Designing a minibinder against an RNA-binding S4 domain-containing protein

The target was an RNA-binding S4 domain-containing protein from an Acidobacteriota bacterium.

Target sequence: MRLDLYLKNTRLVKRRSSAKAAVLDGAVLVNGHPGKPGKEVRAGDLLLILEEDGAPVLIRVLREALRPVPKGKEGEFFAVEGGEK

Starting minibinder: SEEIEELIKEIEAIIEFLEERVEKYYDSDNEYFRAIFRAVKHLKAMFEELIKKRNLEKLRKLKKRLEKLEEFLKRLEEELEKEEEQ

Here is the predicted structure of the unmutated complex.
Amino acid sequence: MRLDLYLKNTRLVKRRSSAKAAVLDGAVLVNGHPGKPGKEVRAGDLLLILEEDGAPVLIRVLREALRPVPKGKEGEFFAVEGGEK
Amino acid sequence: SEEIEELIKEIEAIIEFLEERVEKYYDSDNEYFRAIFRAVKHLKAMFEELIKKRNLEKLRKLKKRLEKLEEFLKRLEEELEKEEEQ
Repeated sequence: MRLDLYLKNTRLVKRRSSAKAAVLDGAVLVNGHPGKPGKEVRAGDLLLILEEDGAPVLIRVLREALRPVPKGKEGEFFAVEGGEK
Repeated sequence: SEEIEELIKEIEAIIEFLEERVEKYYDSDNEYFRAIFRAVKHLKAMFEELIKKRNLEKLRKLKKRLEKLEEFLKRLEEELEKEEEQ
């Protein structure tokens, strides 16, 4: 599934700008490589999120998020490997 | 001109620190540290391009990201040390 959609639906990007804008700005790396909005994200991928206005987050993708993830169910879609929330 | 040169020197110092610290992770069994190693290499390449364009705003953003990555690396290393003690 698309990286920008995954970030939007999981709310991993916390800026008011769109998830697409954050990816284009270089704030998101997939397995250590710069992401692109349409980059395919799969279970097992590591996402490093380095927004300037938030704490760094390293997460492992567990499953696709084709719809907005319900609050409190985020742990079914990704695991936080480092950083808070 | 003096402001941008000082900013460049500050970024260079952070990158040098990070490169020295992450060099051992290029082939680590821990995929999180390998991903951080790659991230440092990527941010360094971005820095080299931004110097050519002398874009002050983008250089400031890069500095903040590097500072956050440094903080994150330190915390991740501390967490790993605690796990190894258990």

Every structure and every shift in binding described here was predicted by computation, and none was confirmed by measurement.

Design 1. Binder Arg65, on helix 3, was changed to Asp. The arginine had formed a salt bridge with target Asp25 and hydrogen bonds to the backbone of Asp25 and Leu50. Status of the change: predicted affinity fell far below that of the starting design, which remained the parent. No reliable binding pose emerged, probably because one acid now faced another.

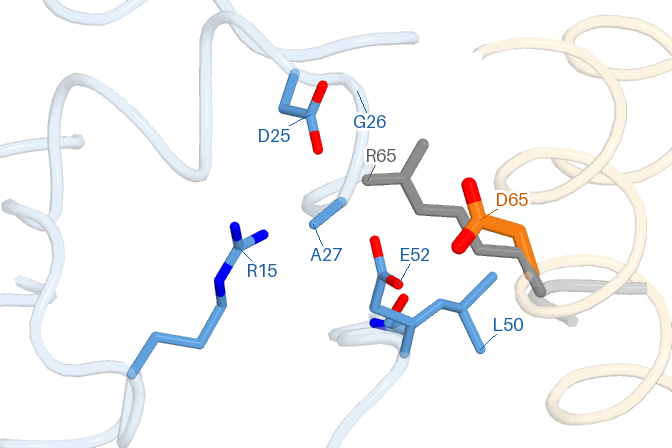
Arg65 to Asp overlaid on the parent's pose near target Asp25 and Leu50, with the old side chain gray, the new one orange and target residues blue. Only one of the repeated predictions is pictured each time, with dashes for its possible hydrogen bonds; the description keeps to bonds found in a majority of the models.

Design 2. Ala39 to Ser on helix 2 came with Lys61 to Arg and Glu79 to Lys on helix 3. Ala39 had rested on target Leu29, Lys61 had paired with Asp25 near the like-charged Arg15, and Glu79 had no steady contact. Basically, the trio pushed predicted binding upward, and this became the parent. Ser39 made a backbone-to-backbone hydrogen bond with target Gly32, Arg61 kept the salt bridge without the close approach to Arg15, and Lys79 grazed Glu81. Any of these might have helped.

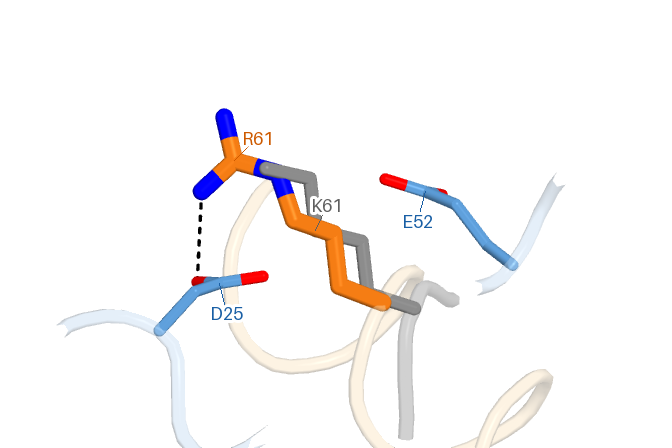
Lys61 to Arg, with target Asp25 and Glu52.

Design 3. Helix 3 took Arg61 to Met, Leu69 to Met and Arg75 to Phe. The old residues had, respectively, paired with target Asp25, leaned on Leu50 and brushed Pro56. It seemed from the prediction that this variant bound less strongly than the parent. The new side chains touched target Asp25, Leu48 and Gly82, but binder positions 61 and 65 both lost their salt bridges to Asp25. The new packing apparently could not compensate.

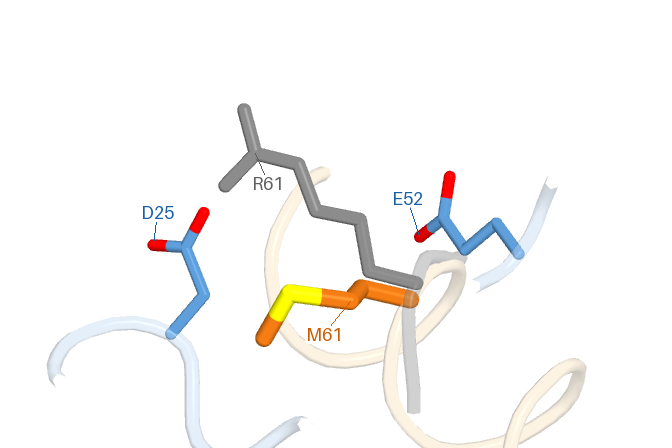
Arg61 to Met, with target Asp25 and Glu52.

Design 4. Ser39, whose backbone bonded to target Gly32, was changed to Tyr. Status of the tyrosine: predicted affinity was greatly diminished. The model found no convincing pose. Both Ala and Ser had fitted here, so the ring was probably too bulky for a spot so close to the target's backbone.

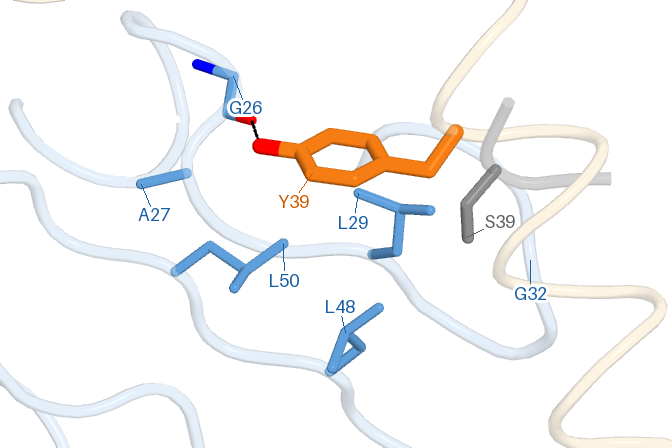
Ser39 to Tyr, with target residues including Leu29 and Gly32.

Design 5. Arg38 to Asp on helix 2 joined Lys64 to Leu and Glu71 to Ile on helix 3. Arg38 had bonded to the backbone of target Asn31 and lain against Gly32 and His33, Lys64 had touched Glu52, and Glu71 had skimmed Pro56. Basically, predicted binding went nowhere, and the parent stayed. Asp38 kept only Gly32 and the other two made no lasting contact, suggesting that the lost interactions were peripheral.

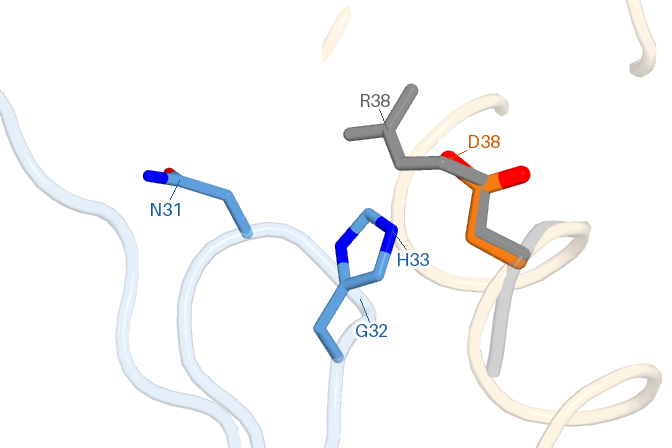
Arg38 to Asp, with target Asn31, Gly32 and His33.

Design 6. This combined Ser39 to Tyr, Arg65 to Glu and Phe72 to Leu. Ser39 had bonded to target Gly32, Arg65 had paired with Asp25, and Phe72, on helix 3, had covered Leu48, Pro56, Leu58 and Gly82. The variant appeared, in the model, to bind far less strongly than the parent. It had no dependable pose. Tyr39 alone had already done that, so little could be learned about the other two changes.

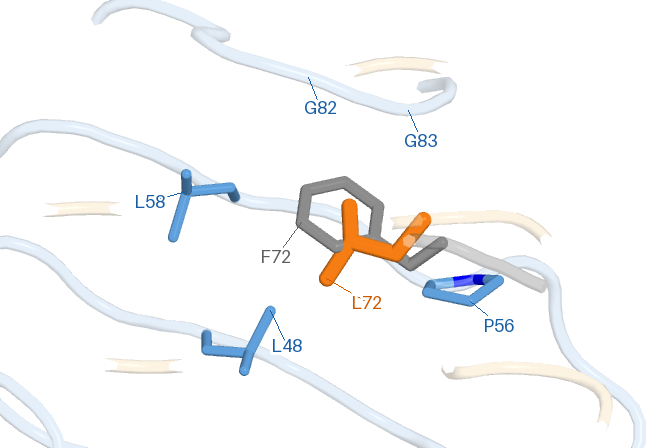
Phe72 to Leu, with target Leu48, Pro56, Leu58 and Gly82.

Design 7. Helix 3 received Lys64 to Asp, Lys68 to Met and Lys79 to Asp. Lys64 had touched target Glu52, and Lys79 had grazed Glu81. Lys68 had lain along Glu51, Glu52 and Pro56 while bonding to the Gly54 backbone. Status of the set: predicted affinity dropped steeply. Met68 packed against target Leu50, Glu51 and Pro56 without that hydrogen bond, and neither aspartate held a contact. Shedding three positive charges and adding two negative ones probably suited this acidic surface poorly.

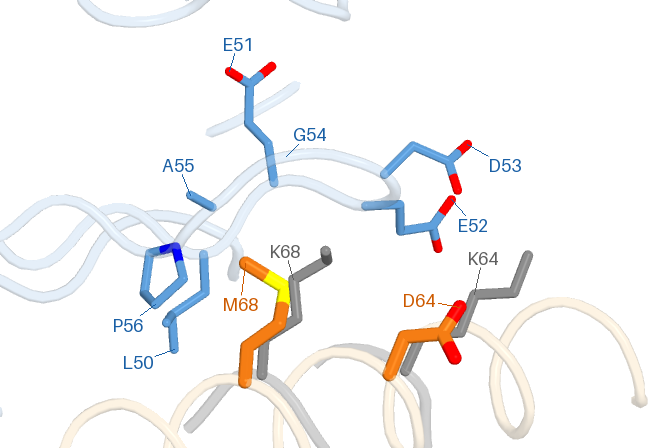
Lys68 to Met and Lys64 to Asp, with the target stretch from Leu50 to Pro56.

Design 8. The changes were Arg61 to Val, Lys64 to Tyr and Arg65 to Phe. Both arginines had formed salt bridges with target Asp25, and Lys64 had touched Glu52. Basically, the three drove predicted binding sharply downward. No trustworthy pose was found. One plausible cause was that neither Val61 nor Phe65 could offer target Asp25 a charge or a side-chain hydrogen bond.

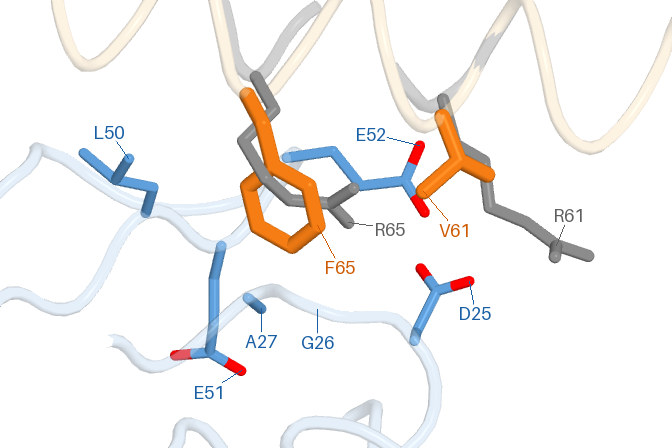
Arg65 to Phe and Arg61 to Val overlaid on the parent's pose, with target Asp25, Leu50 and Glu52.

Design 9. Ala35 to Trp, on helix 2, accompanied Arg61 to Phe and Phe72 to Ile. Ala35 had lightly touched target Asn31 and Gly32, Arg61 had paired with Asp25, and Phe72 had covered the hydrophobic patch around Pro56. The prediction suggested much weaker binding than the parent's. The model could not place the binder with confidence. Crowding at 35, a missing salt bridge at 61 and reduced coverage at 72 were all possible causes.

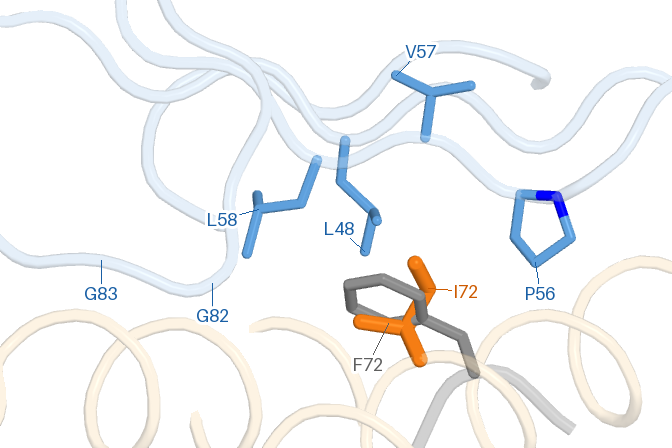
Phe72 to Ile, with target Leu48, Pro56 and Leu58.

Design 10. His42, on helix 2, was changed to Asn. It had hydrogen-bonded to target His33 and rested against Pro34. Status of the asparagine: predicted affinity improved, making this the new parent. Asn42 kept both interactions and added a hydrogen bond to the target's Gly32 backbone, while binder Ser39 lost its own bond there. The compact amide probably fitted this loop better than the ring had.

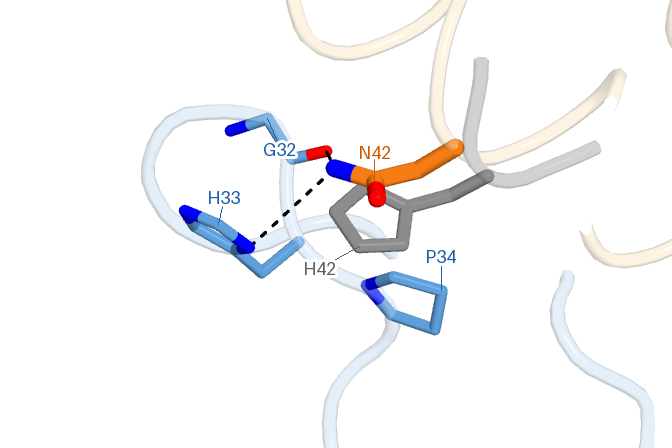
His42 to Asn, with target Gly32, His33 and Pro34.

Design 11. This brought Ile4 to Leu on helix 1, Asn55 to Asp in a loop, and Arg75 to Asn. Only Arg75 had reached the target, just brushing Pro56. Basically, predicted binding stayed put, and so did the parent. None of the new residues made a steady contact, consistent with positions outside the core interface.

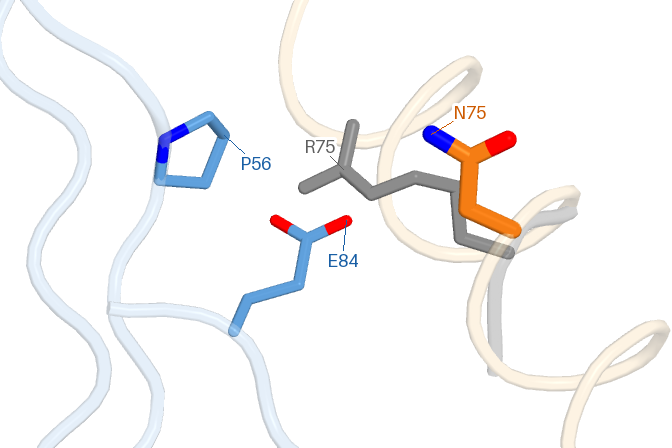
Arg75 to Asn, with target Pro56 and Glu84.

Design 12. Leu43, on helix 2, was changed to Asn. It had made only glancing contact with target Leu29 and Leu50. This variant seemed, by prediction, to bind far more weakly than the parent. No credible pose remained, which such light contacts did not readily explain. The leucine may have sealed a hydrophobic region or supported the binder's own helix packing.

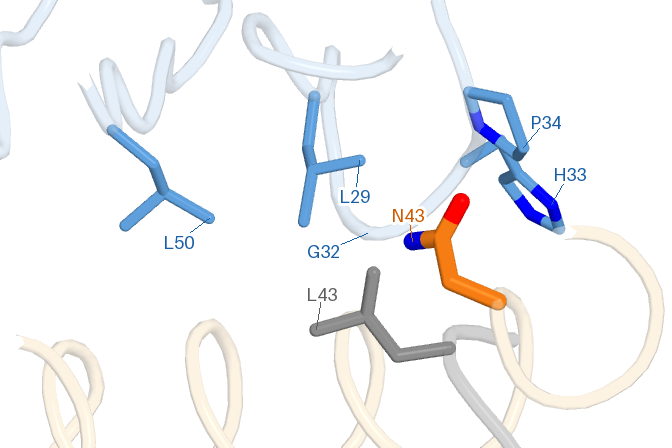
Leu43 to Asn, with target residues including Leu29 and Leu50.

Design 13. Glu20, on helix 1 and without a steady target contact, was changed to Lys. Status of the charge reversal: predicted affinity was retained, and the parent was kept. Lys20 also stayed clear of the target, probably too distant for its charge to matter. A hydrogen bond between binder Tyr32 and target Arg60 disappeared at no evident cost.

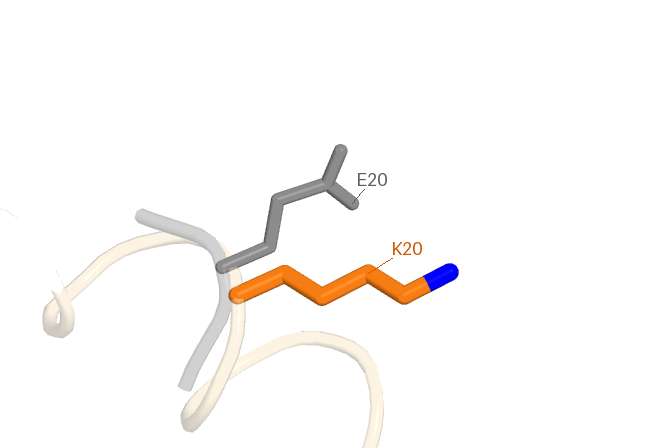
Glu20 to Lys, with no target residue near enough to draw.

Design 14. Arg38, then lying against target Gly32 and His33, was changed to Leu. Basically, this left predicted binding where it was, and the change was not carried forward. Leu38 touched only Gly32. Together with the earlier aspartate, it suggested that this position needed no particular charge.

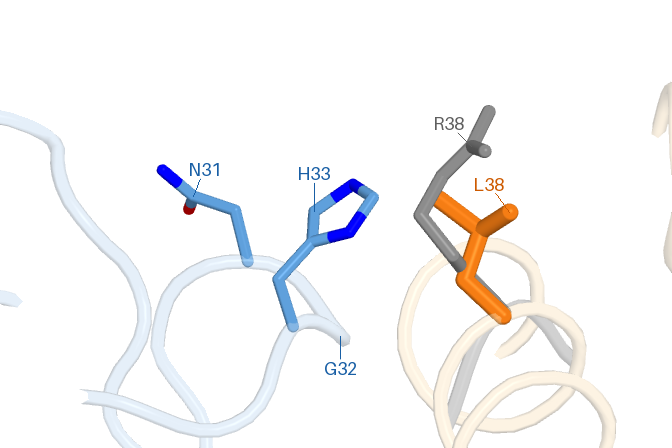
Arg38 to Leu, with target Asn31, Gly32 and His33.

Design 15. Lys68 was changed to Asn. The lysine had packed along target Glu51, Glu52 and Pro56 and bonded to the backbone of Glu52 and Gly54. It seemed that the variant bound more strongly in the model, and it became the parent. Asn68 hydrogen-bonded to the backbone of target Glu51 as well as Glu52 and Gly54. An amide can both donate and accept hydrogen bonds, which probably served this loop better than a positive charge.

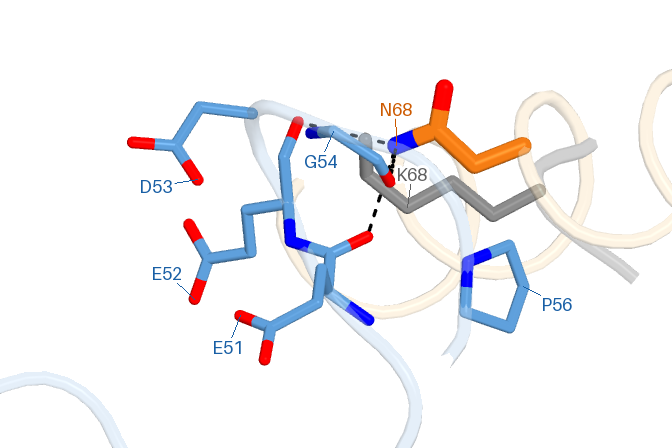
Lys68 to Asn, with target Glu51, Glu52, Gly54 and Pro56.

Design 16. Tyr32 to Arg, on helix 2, was paired with Arg65 to Tyr. Tyr32 had packed against target Leu46, Leu58 and Glu81, and Arg65 had formed salt bridges with Asp25 and Glu52. Status of the pair: predicted affinity rose, giving a new parent. Arg32 lay against target Leu58 and bonded to the Glu81 backbone. Tyr65 hydrogen-bonded to Asp25 and spread over Ala27, Leu50, Glu51 and Glu52. Its hydroxyl may have supplied what Phe65 lacked, though neither change was tried alone.

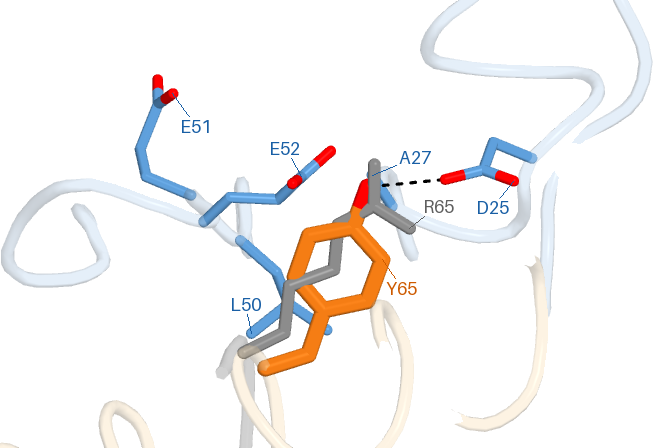
Arg65 to Tyr, with target Asp25, Ala27, Leu50, Glu51 and Glu52.

Design 17. Glu31 to Tyr, on helix 2, came with Arg38 to Gly and Asn68 to Tyr. Glu31 had formed a salt bridge with target Arg60, Arg38 had bonded to the Asn31 backbone, and Asn68 had gripped the loop from Glu51 to Gly54. Basically, these sent predicted binding far downward. No reliable pose survived. Lost polar contacts, a helix loosened by glycine or crowding at 68 could each have contributed.

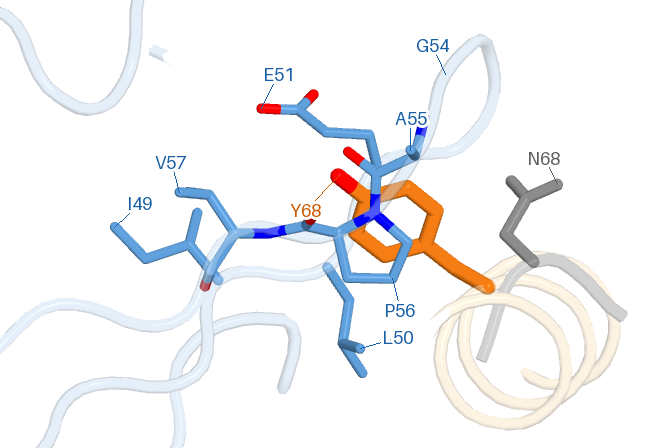
Asn68 to Tyr overlaid on the parent's pose, with target Glu51, Gly54 and Pro56.

Design 18. Arg21, on helix 1 with no lasting target contact, was changed to Ala. The variant appeared to bind about as strongly as the parent in the prediction, and was not kept. Ala21 made no contact either, as expected away from the interface.

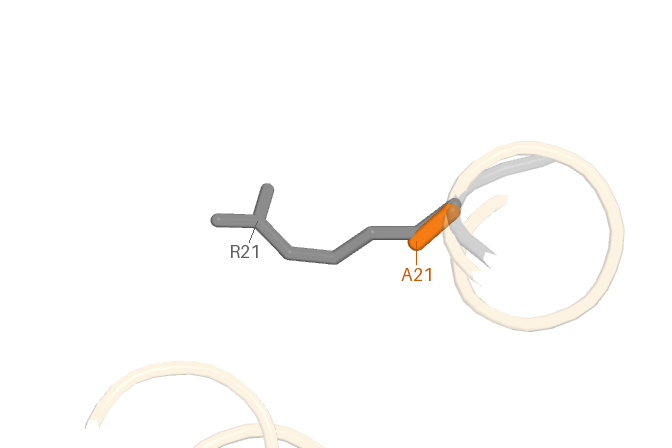
Arg21 to Ala, with no target residue near enough to draw.

The best overall was design 16, with a confidently modelled interface and far better predicted binding than the start. It carried Tyr32 to Arg, Ala39 to Ser, His42 to Asn, Lys61 to Arg, Arg65 to Tyr, Lys68 to Asn and Glu79 to Lys.

Final sequence: SEEIEELIKEIEAIIEFLEERVEKYYDSDNERFRAIFRSVKNLKAMFEELIKKRNLEKLRRLKKYLENLEEFLKRLEEKLEKEEEQ

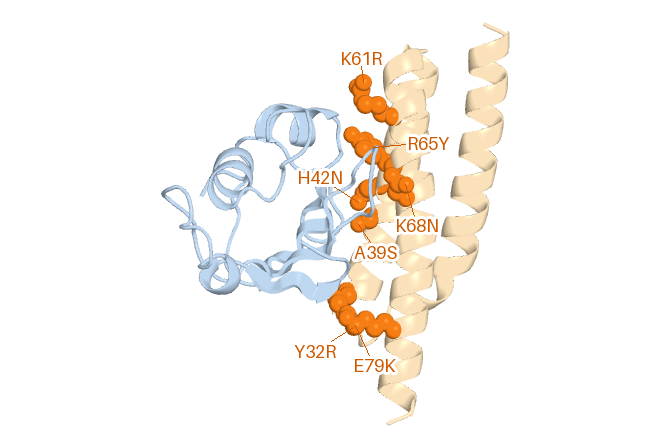
The final complex, with the target pale blue, the binder pale orange and side chains that differ from the start as orange spheres.

The predictions favored an interface carried by binder helices 2 and 3. Target Asp25 was best served by Arg at binder position 61 and a hydrogen-bond donor, Tyr or Arg, at 65. The clearest single gains came from Asn at 42 and 68, each bonding to the backbone of a target loop. The best design also kept Phe72 over target Leu48 and Pro56, Glu31 opposite Arg60 and Arg32 beside Glu81, although their individual contributions were never isolated.

The predictions also favored a small residue at binder position 39 and the hydrophobic Leu at 43, while position 38 and the tested sites on helix 1 were tolerant. They argued against bulk at 39, a polar replacement at 43, leaving target Asp25 without a polar partner, and placing acids opposite Asp25 and Glu52.